A tryptophan near the N-terminus of the target, a post-transcriptional regulator from Enterococcus, stood out in the binding site, where two heavy-chain loops of an antibody Fv gathered around it.

Target sequence: MKWWEKWYFGKSLRQKLSEFHGAGYEHVTIAELWEYCQWLWSKKKVQKKSEQRQLLQQVTPYDFFDYQQIQIRTHQESLQEMEDFSDLF

Starting Fv: VH: QITLKESGPTLVKPTQTLTLTCTVSGFSLTDYGVNWIRQPPGKALEWLGVIFSNGPTEYNAAFMSRLTITKDNSKNQVVLTMNNMDPVDTATYYCARAFLLTWSYTFDYWGQGTLVTVSS VL: DIQMTQSPSSLSASVGDRVTITCKASQDIIYFLAWYQQKPGKAPKLLIYDAKTRFTGVPDRFSGSGYGTDFTFTISSLQPEDIATYFCQQANDYPLTFGQGTKLEIK

Structure prediction before any mutation:
Amino acid sequence: MKWWEKWYFGKSLRQKLSEFHGAGYEHVTIAELWEYCQWLWSKKKVQKKSEQRQLLQQVTPYDFFDYQQIQIRTHQESLQEMEDFSDLF
Amino acid sequence: QITLKESGPTLVKPTQTLTLTCTVSGFSLTDYGVNWIRQPPGKALEWLGVIFSNGPTEYNAAFMSRLTITKDNSKNQVVLTMNNMDPVDTATYYCARAFLLTWSYTFDYWGQGTLVTVSS
Amino acid sequence: DIQMTQSPSSLSASVGDRVTITCKASQDIIYFLAWYQQKPGKAPKLLIYDAKTRFTGVPDRFSGSGYGTDFTFTISSLQPEDIATYFCQQANDYPLTFGQGTKLEIK
């Protein structure tokens, strides 16, 4: 992480982490939330920092865990595709 | 080899302005924020403020009216200016580097500190 | 502001003893707490960050735990070189605030 990211997003991330832990999801880490936020901003094509922070503040456990399930499935599918490509070489 | 060193006057008269310089080595001020912390004799440490690598500052509200933190990235210097000094401001003053490997506000390297005495 | 209450203020122990120091935050700081060691006339050194993670090069006899408001710092087997003042710092929100310190001496 870069210093300006910590300066601009740090408080919002820590507050969101507190919300997740208060809802019973104590295993969630700030690094996982940060990864999710970067994916969300990329997927929604949000580049303006103030809009990115607003989206972060709206993150829910449901959307976060839905993302994690999608990433598990996408990783498995990507590994299958890599194996198929190895047959062409 | 990461070092921070505080320099400036050790004796200041009441009402005068204190200027302390933190000279850093082994890292760039464009990559790391620098904090100022003080410790009055026999008391807990007090965080004064921070200048972030990209230039913004945050100050402790208790000192904000008389505190300024500036820097010169090319000189590796961070400067603390505190106006209207009073004997209660007698303390050891430290500069400290912000730790970047966590999302919280911790300090991985500190200067040795400089004692500033405010007395007539 | 978040107040940090550290105890005890001073402590004497023998080499090999288990030493425990506590910090209590006046409000929830999650796990964003750090522990520092400061020897007389020297700069403070970071030992523990994020409540339980050791900083690089810190011996594993130093550990931390806690969540929310109650935090503990432990030296599992006290060594002669561990004579110092130890203090906690909440790292969650500005203004950053510190415990008053625990002066550790060897009997």

Every structure and binding outcome here was a prediction, with no experimental measurement behind it. Binder residues carry the label VH or VL, and numbering runs sequentially along each chain rather than by an antibody scheme.

At the start, that tryptophan, target W3, lay against VH F52 and S53 of CDR-H2 and VH A98 and L100 of CDR-H3. Further along CDR-H3, VH W103 met a largely hydrophobic patch, while the loop's backbone hydrogen-bonded to target K6 and R14. VL covered the target's helical surface from K11 to H21.

Round 1 tested VH S53G, and with this edit the binder likely ranked above the starting design. The serine had rested against target W3. Glycine only grazed that ring, but nearby VH P56 gained a contact with it, suggesting that removing the side chain let CDR-H2 settle around the tryptophan. The variant became the running best.

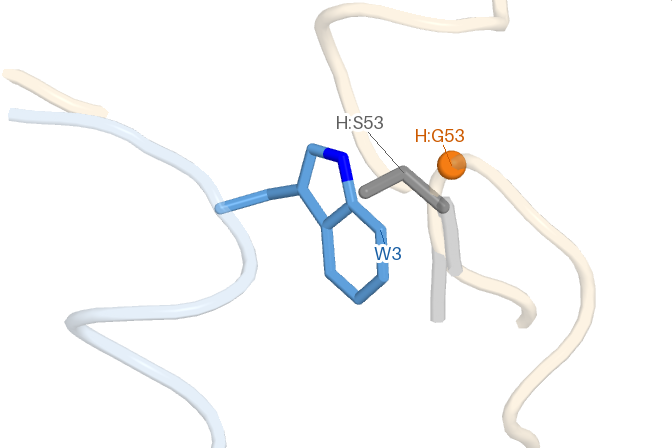
VH S53G is shown beside target W3, with the old side chain gray, the new residue orange and the target blue. The close-ups each come from a single predicted structure, whose polar contacts are dashed; the discussion ignores those that don't recur across predictions.

Round 2 set VH S104T against the running best, and the variant was predicted to bind more weakly. Both residues at this CDR-H3 position made a backbone hydrogen bond to target K6, so the contacts did not explain the loss. Threonine's branched side chain may have crowded the loop. Serine stayed.

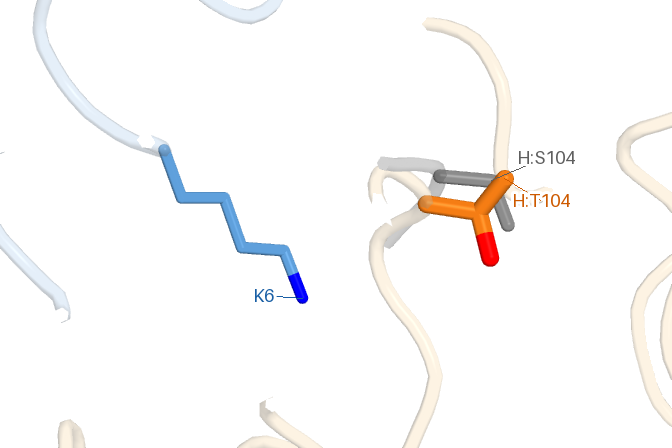
VH S104T is shown with target K6.

Round 3 paired VH P56G/W103F, and the binder was expected to hold the target far more loosely. The proline had lain against target W3 and W7. The tryptophan had touched target M1, E5, K6, F9, G10, L13, I30 and W34, with a backbone hydrogen bond to R14. The variant could not be placed reliably. Glycine loosens a backbone and phenylalanine covers less surface, but this round could not divide the blame. Neither edit was kept.

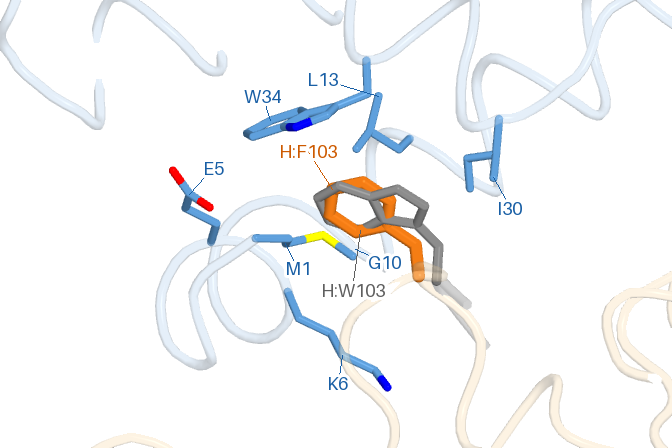
VH W103F is shown among target M1, E5, K6, G10, L13, I30 and W34.

Round 4, VH L100V/W103Q, probably gave a much worse binder. Valine shortened the side chain that had reached target W3, and glutamine put a polar amide where the indole had met target M1, L13, I30 and W34. No dependable complex emerged. Either edit could have cost hydrophobic packing, and the pair was discarded.

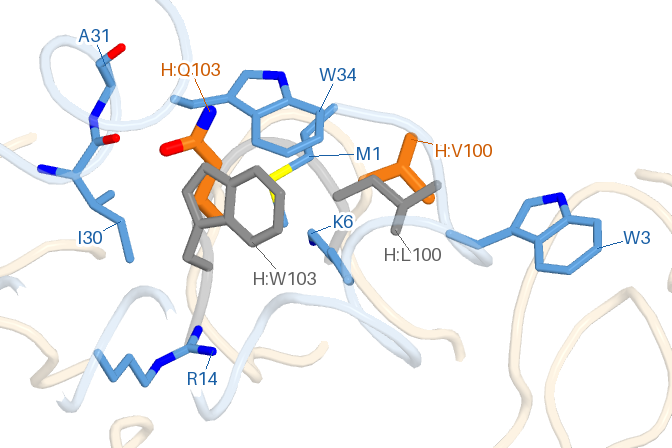
VH L100V/W103Q appears with target M1, W3, K6, R14, I30, A31 and W34.

In round 5, according to the model, VH S104A probably enhanced recognition of the target. The backbone hydrogen bond to target K6 persisted, as it needed no side-chain hydroxyl. Alanine outranked serine, which had outranked threonine, implying that the position suited a small, nonpolar side chain. The edit joined VH S53G in the running best.

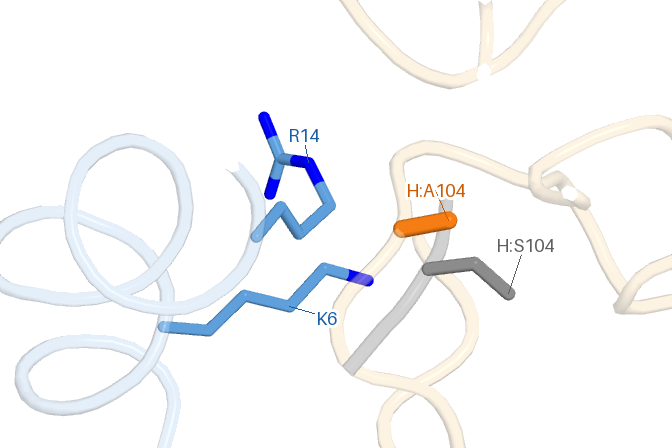
VH S104A is shown near target K6 and R14.

With VH W103F alone in round 6, the binder likely ranked far below the running best. The indole had stretched between the target's N-terminal residues and its I30 and W34, whereas phenylalanine yielded no trustworthy arrangement. This edit therefore sufficed for a large loss without the proline edit of round 3. A single aromatic ring apparently could not span the patch, and tryptophan stayed.

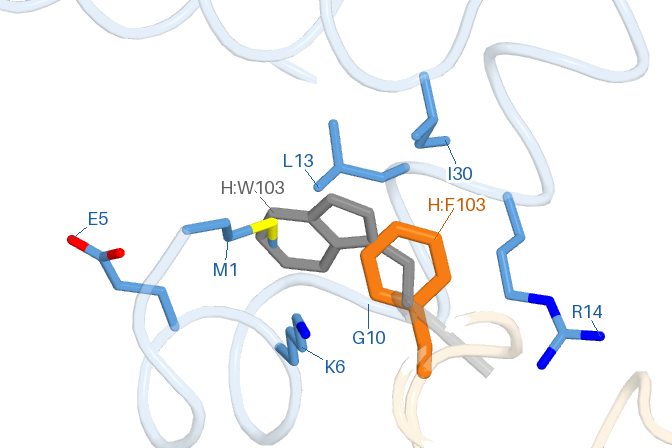
VH W103F appears with target M1, E5, K6, G10, L13, R14 and I30.

Round 7 compared VH G53L with the running best, and the variant was predicted to bind far more weakly. Glycine had just brushed target W3, and with leucine the binding geometry became uncertain. Read with round 1, this suggested that the target's ring left little room for a side chain here. Glycine was retained.

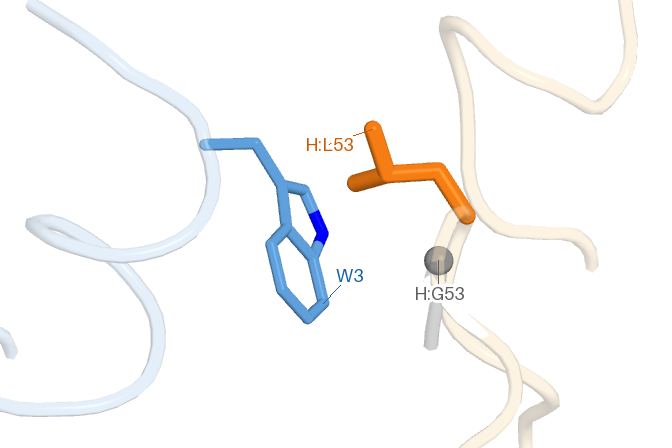
VH G53L is shown beside target W3.

Round 8 made VL F32I in CDR-L1, and the modelled hold on the target was far looser. The phenylalanine had lain against target R14 and I30, but the isoleucine variant had no reliable placement. A flat ring can lie along an arginine side chain, a fit that branched isoleucine may have been unable to copy. The edit was dropped.

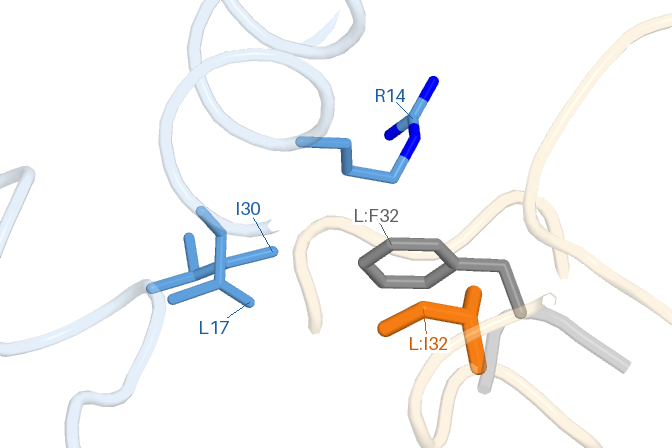
VL F32I is shown with target R14, L17 and I30.

Round 9, VH W103Y, probably produced a much worse binder. No credible complex replaced the one in which tryptophan had met target G10, L13, I30 and W34. Tyrosine, like tryptophan, is aromatic and can donate a hydrogen bond, so the result pointed to the size and shape of the fused rings. The running best stood.

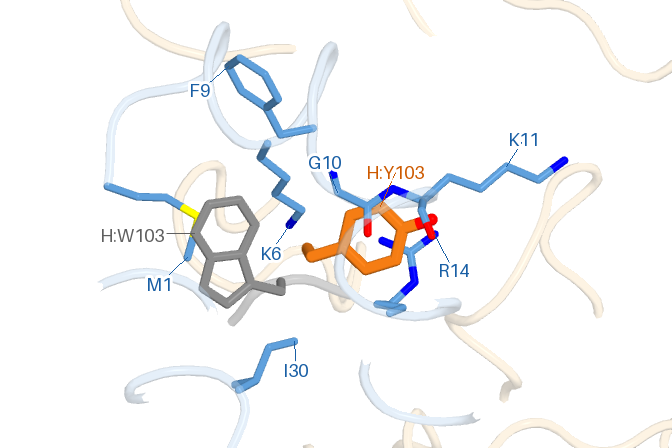
VH W103Y is laid onto the earlier design's pose, among target M1, K6, F9, G10, K11, R14 and I30.

In round 10, the model indicated that VH W103F/VL I30L probably impaired recognition severely. The CDR-L1 isoleucine had touched target R14 and S18, and the variant's contacts could not be established. Because VH W103F had already caused a large loss alone, the round said little about the VL edit. Both were set aside.

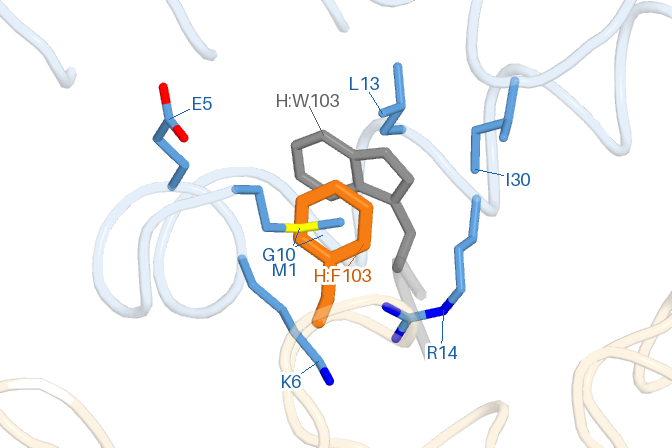
VH W103F is overlaid on the earlier design's pose, with target M1, E5, K6, G10, L13, R14 and I30.

With VH L100F in round 11, the binder likely ranked far below the running best. Leucine had packed against target W3 alone. Phenylalanine reached target M1 and K2 as well, but VH P56 lost its contact with target W3. The larger ring may have disturbed the seating of that tryptophan against CDR-H2, illustrating that a side chain can touch more and still fit worse. Leucine stayed.

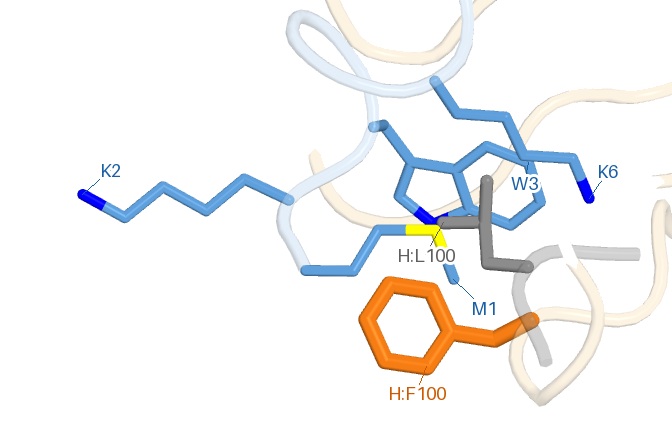
VH L100F is shown with target M1, K2, W3 and K6.

Round 12 set VH F52I against the running best, and the two were predicted to bind about equally. Isoleucine kept the phenylalanine's contacts with target W3 and W7, although VH P56 again lost target W3. An aromatic ring thus seemed dispensable here, and the lost proline contact was unlikely to be the whole explanation of round 11. The edit was not carried forward.

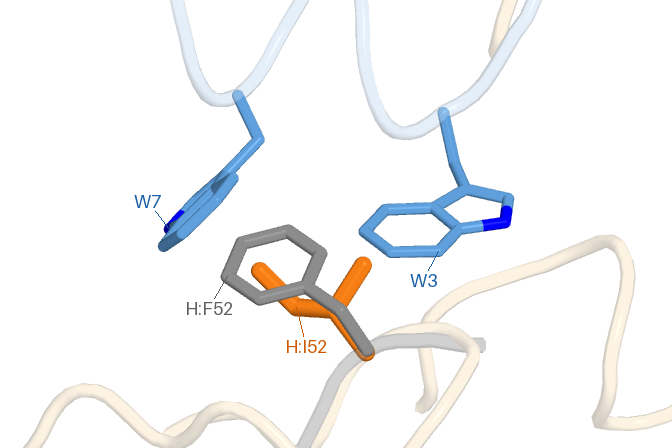
VH F52I appears beside target W3 and W7.

Round 13 combined VH D31E/F52N, and the binder was expected to hold the target more tightly. In CDR-H1, glutamate only skimmed target W3, as aspartate had. In CDR-H2, asparagine kept the contact with target W3 and gave up that with W7. A compact amide may have fitted more comfortably there, though the pair alone could not assign credit. Both edits entered the running best.

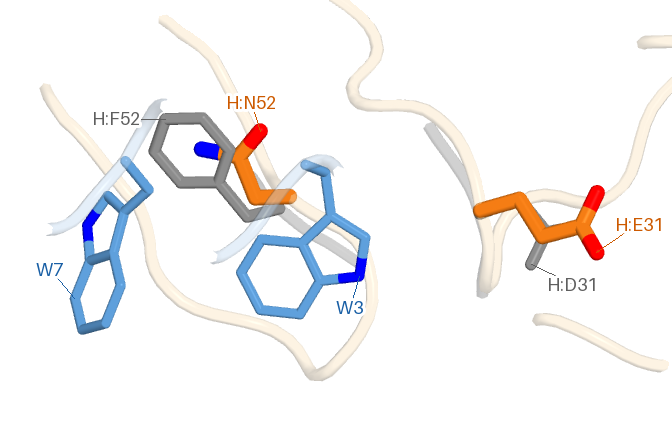
VH D31E/F52N is shown with target W3 and W7.

Round 14, VH Y105H, probably gave a much worse binder. This CDR-H3 tyrosine had lain against target K6 and R14 and hydrogen-bonded to the arginine. The histidine variant could not be positioned with confidence. Its shorter ring presumably lacked the reach for that bond and offered less surface to the two basic side chains. Tyrosine was retained.

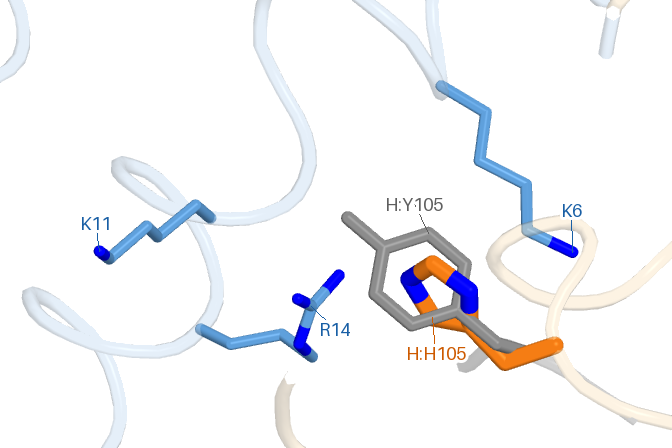
VH Y105H is laid onto the earlier design's pose, near target K6, K11 and R14.

In round 15, by the model's account, VH N52F probably impaired recognition. Phenylalanine kept target W3 and regained target W7, to no net benefit. Since VH E31 remained, this reversal isolated position 52 and supported a contribution from asparagine in round 13. The effect of the glutamate remained unresolved, and asparagine stayed.

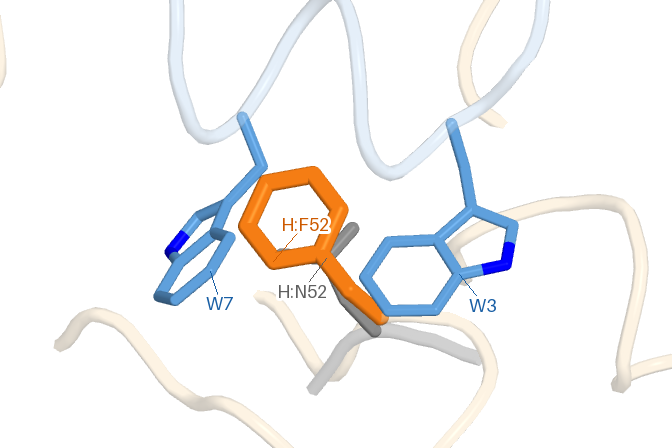
VH N52F is shown beside target W3 and W7.

With VH N52L in round 16, the binder likely ranked far below the running best. Leucine touched target W3 and W7, where asparagine had touched only W3. The two side chains are similar in shape, so the result suggested a preference for polarity. The contacts did not explain why leucine cost more than phenylalanine. The edit was rejected.

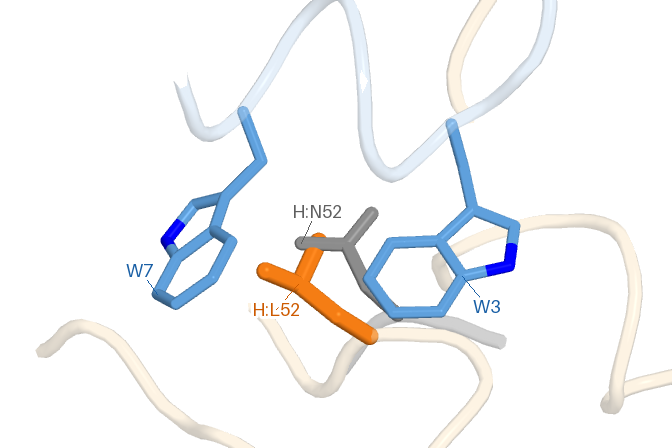
VH N52L appears with target W3 and W7.

Round 17 compared VH W103V with the running best, and the variant was predicted to bind far more weakly. It gave no dependable structure. Valine was presumably much too short to bridge target M1, L13, I30 and W34 as the indole had, consistent with every other replacement tried there. Tryptophan was kept.

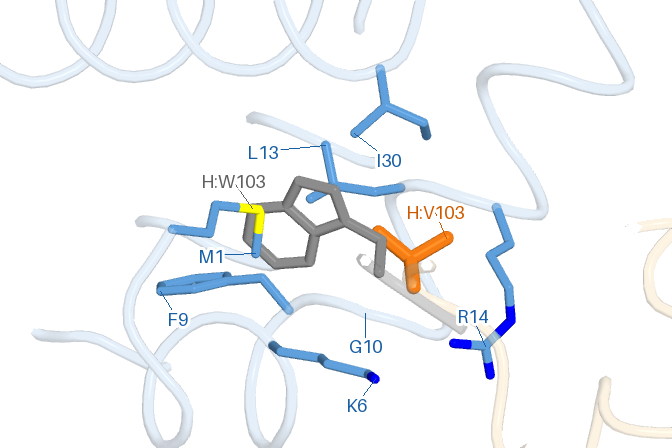
VH W103V is shown among target M1, K6, F9, G10, L13, R14 and I30.

The best design overall was that of round 13, carrying VH D31E/F52N/S53G/S104A with VL unchanged. It was predicted to bind far better than the start, and its interface was modelled with moderate confidence.

Final Fv: VH: QITLKESGPTLVKPTQTLTLTCTVSGFSLTEYGVNWIRQPPGKALEWLGVINGNGPTEYNAAFMSRLTITKDNSKNQVVLTMNNMDPVDTATYYCARAFLLTWAYTFDYWGQGTLVTVSS VL: DIQMTQSPSSLSASVGDRVTITCKASQDIIYFLAWYQQKPGKAPKLLIYDAKTRFTGVPDRFSGSGYGTDFTFTISSLQPEDIATYFCQQANDYPLTFGQGTKLEIK

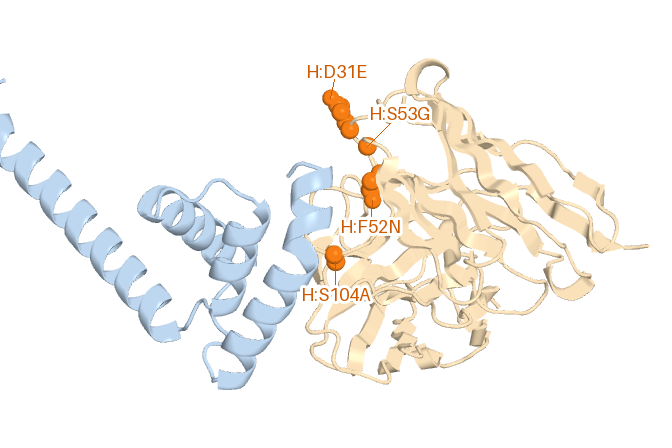
The whole final complex is shown with the target pale blue, the binder pale orange and the side chains that differ from the start as orange spheres.

The predictions favored three aromatic anchors: VH W103 across the hydrophobic patch, VH Y105 against target K6 and R14, and VL F32 against target R14, L17 and I30. Backbone hydrogen bonds from VH F99, T102 and A104 held target K6, with alanine preferred to serine or threonine at VH 104. Around target W3, the predictions favored modest side chains: polar asparagine at VH 52, glycine at VH 53 and leucine at VH 100. They argued against shrinking the anchors, even to another aromatic ring at VH 103 or 105, against hydrophobic residues at VH 52, and against added bulk at VH 53, 100 or 104.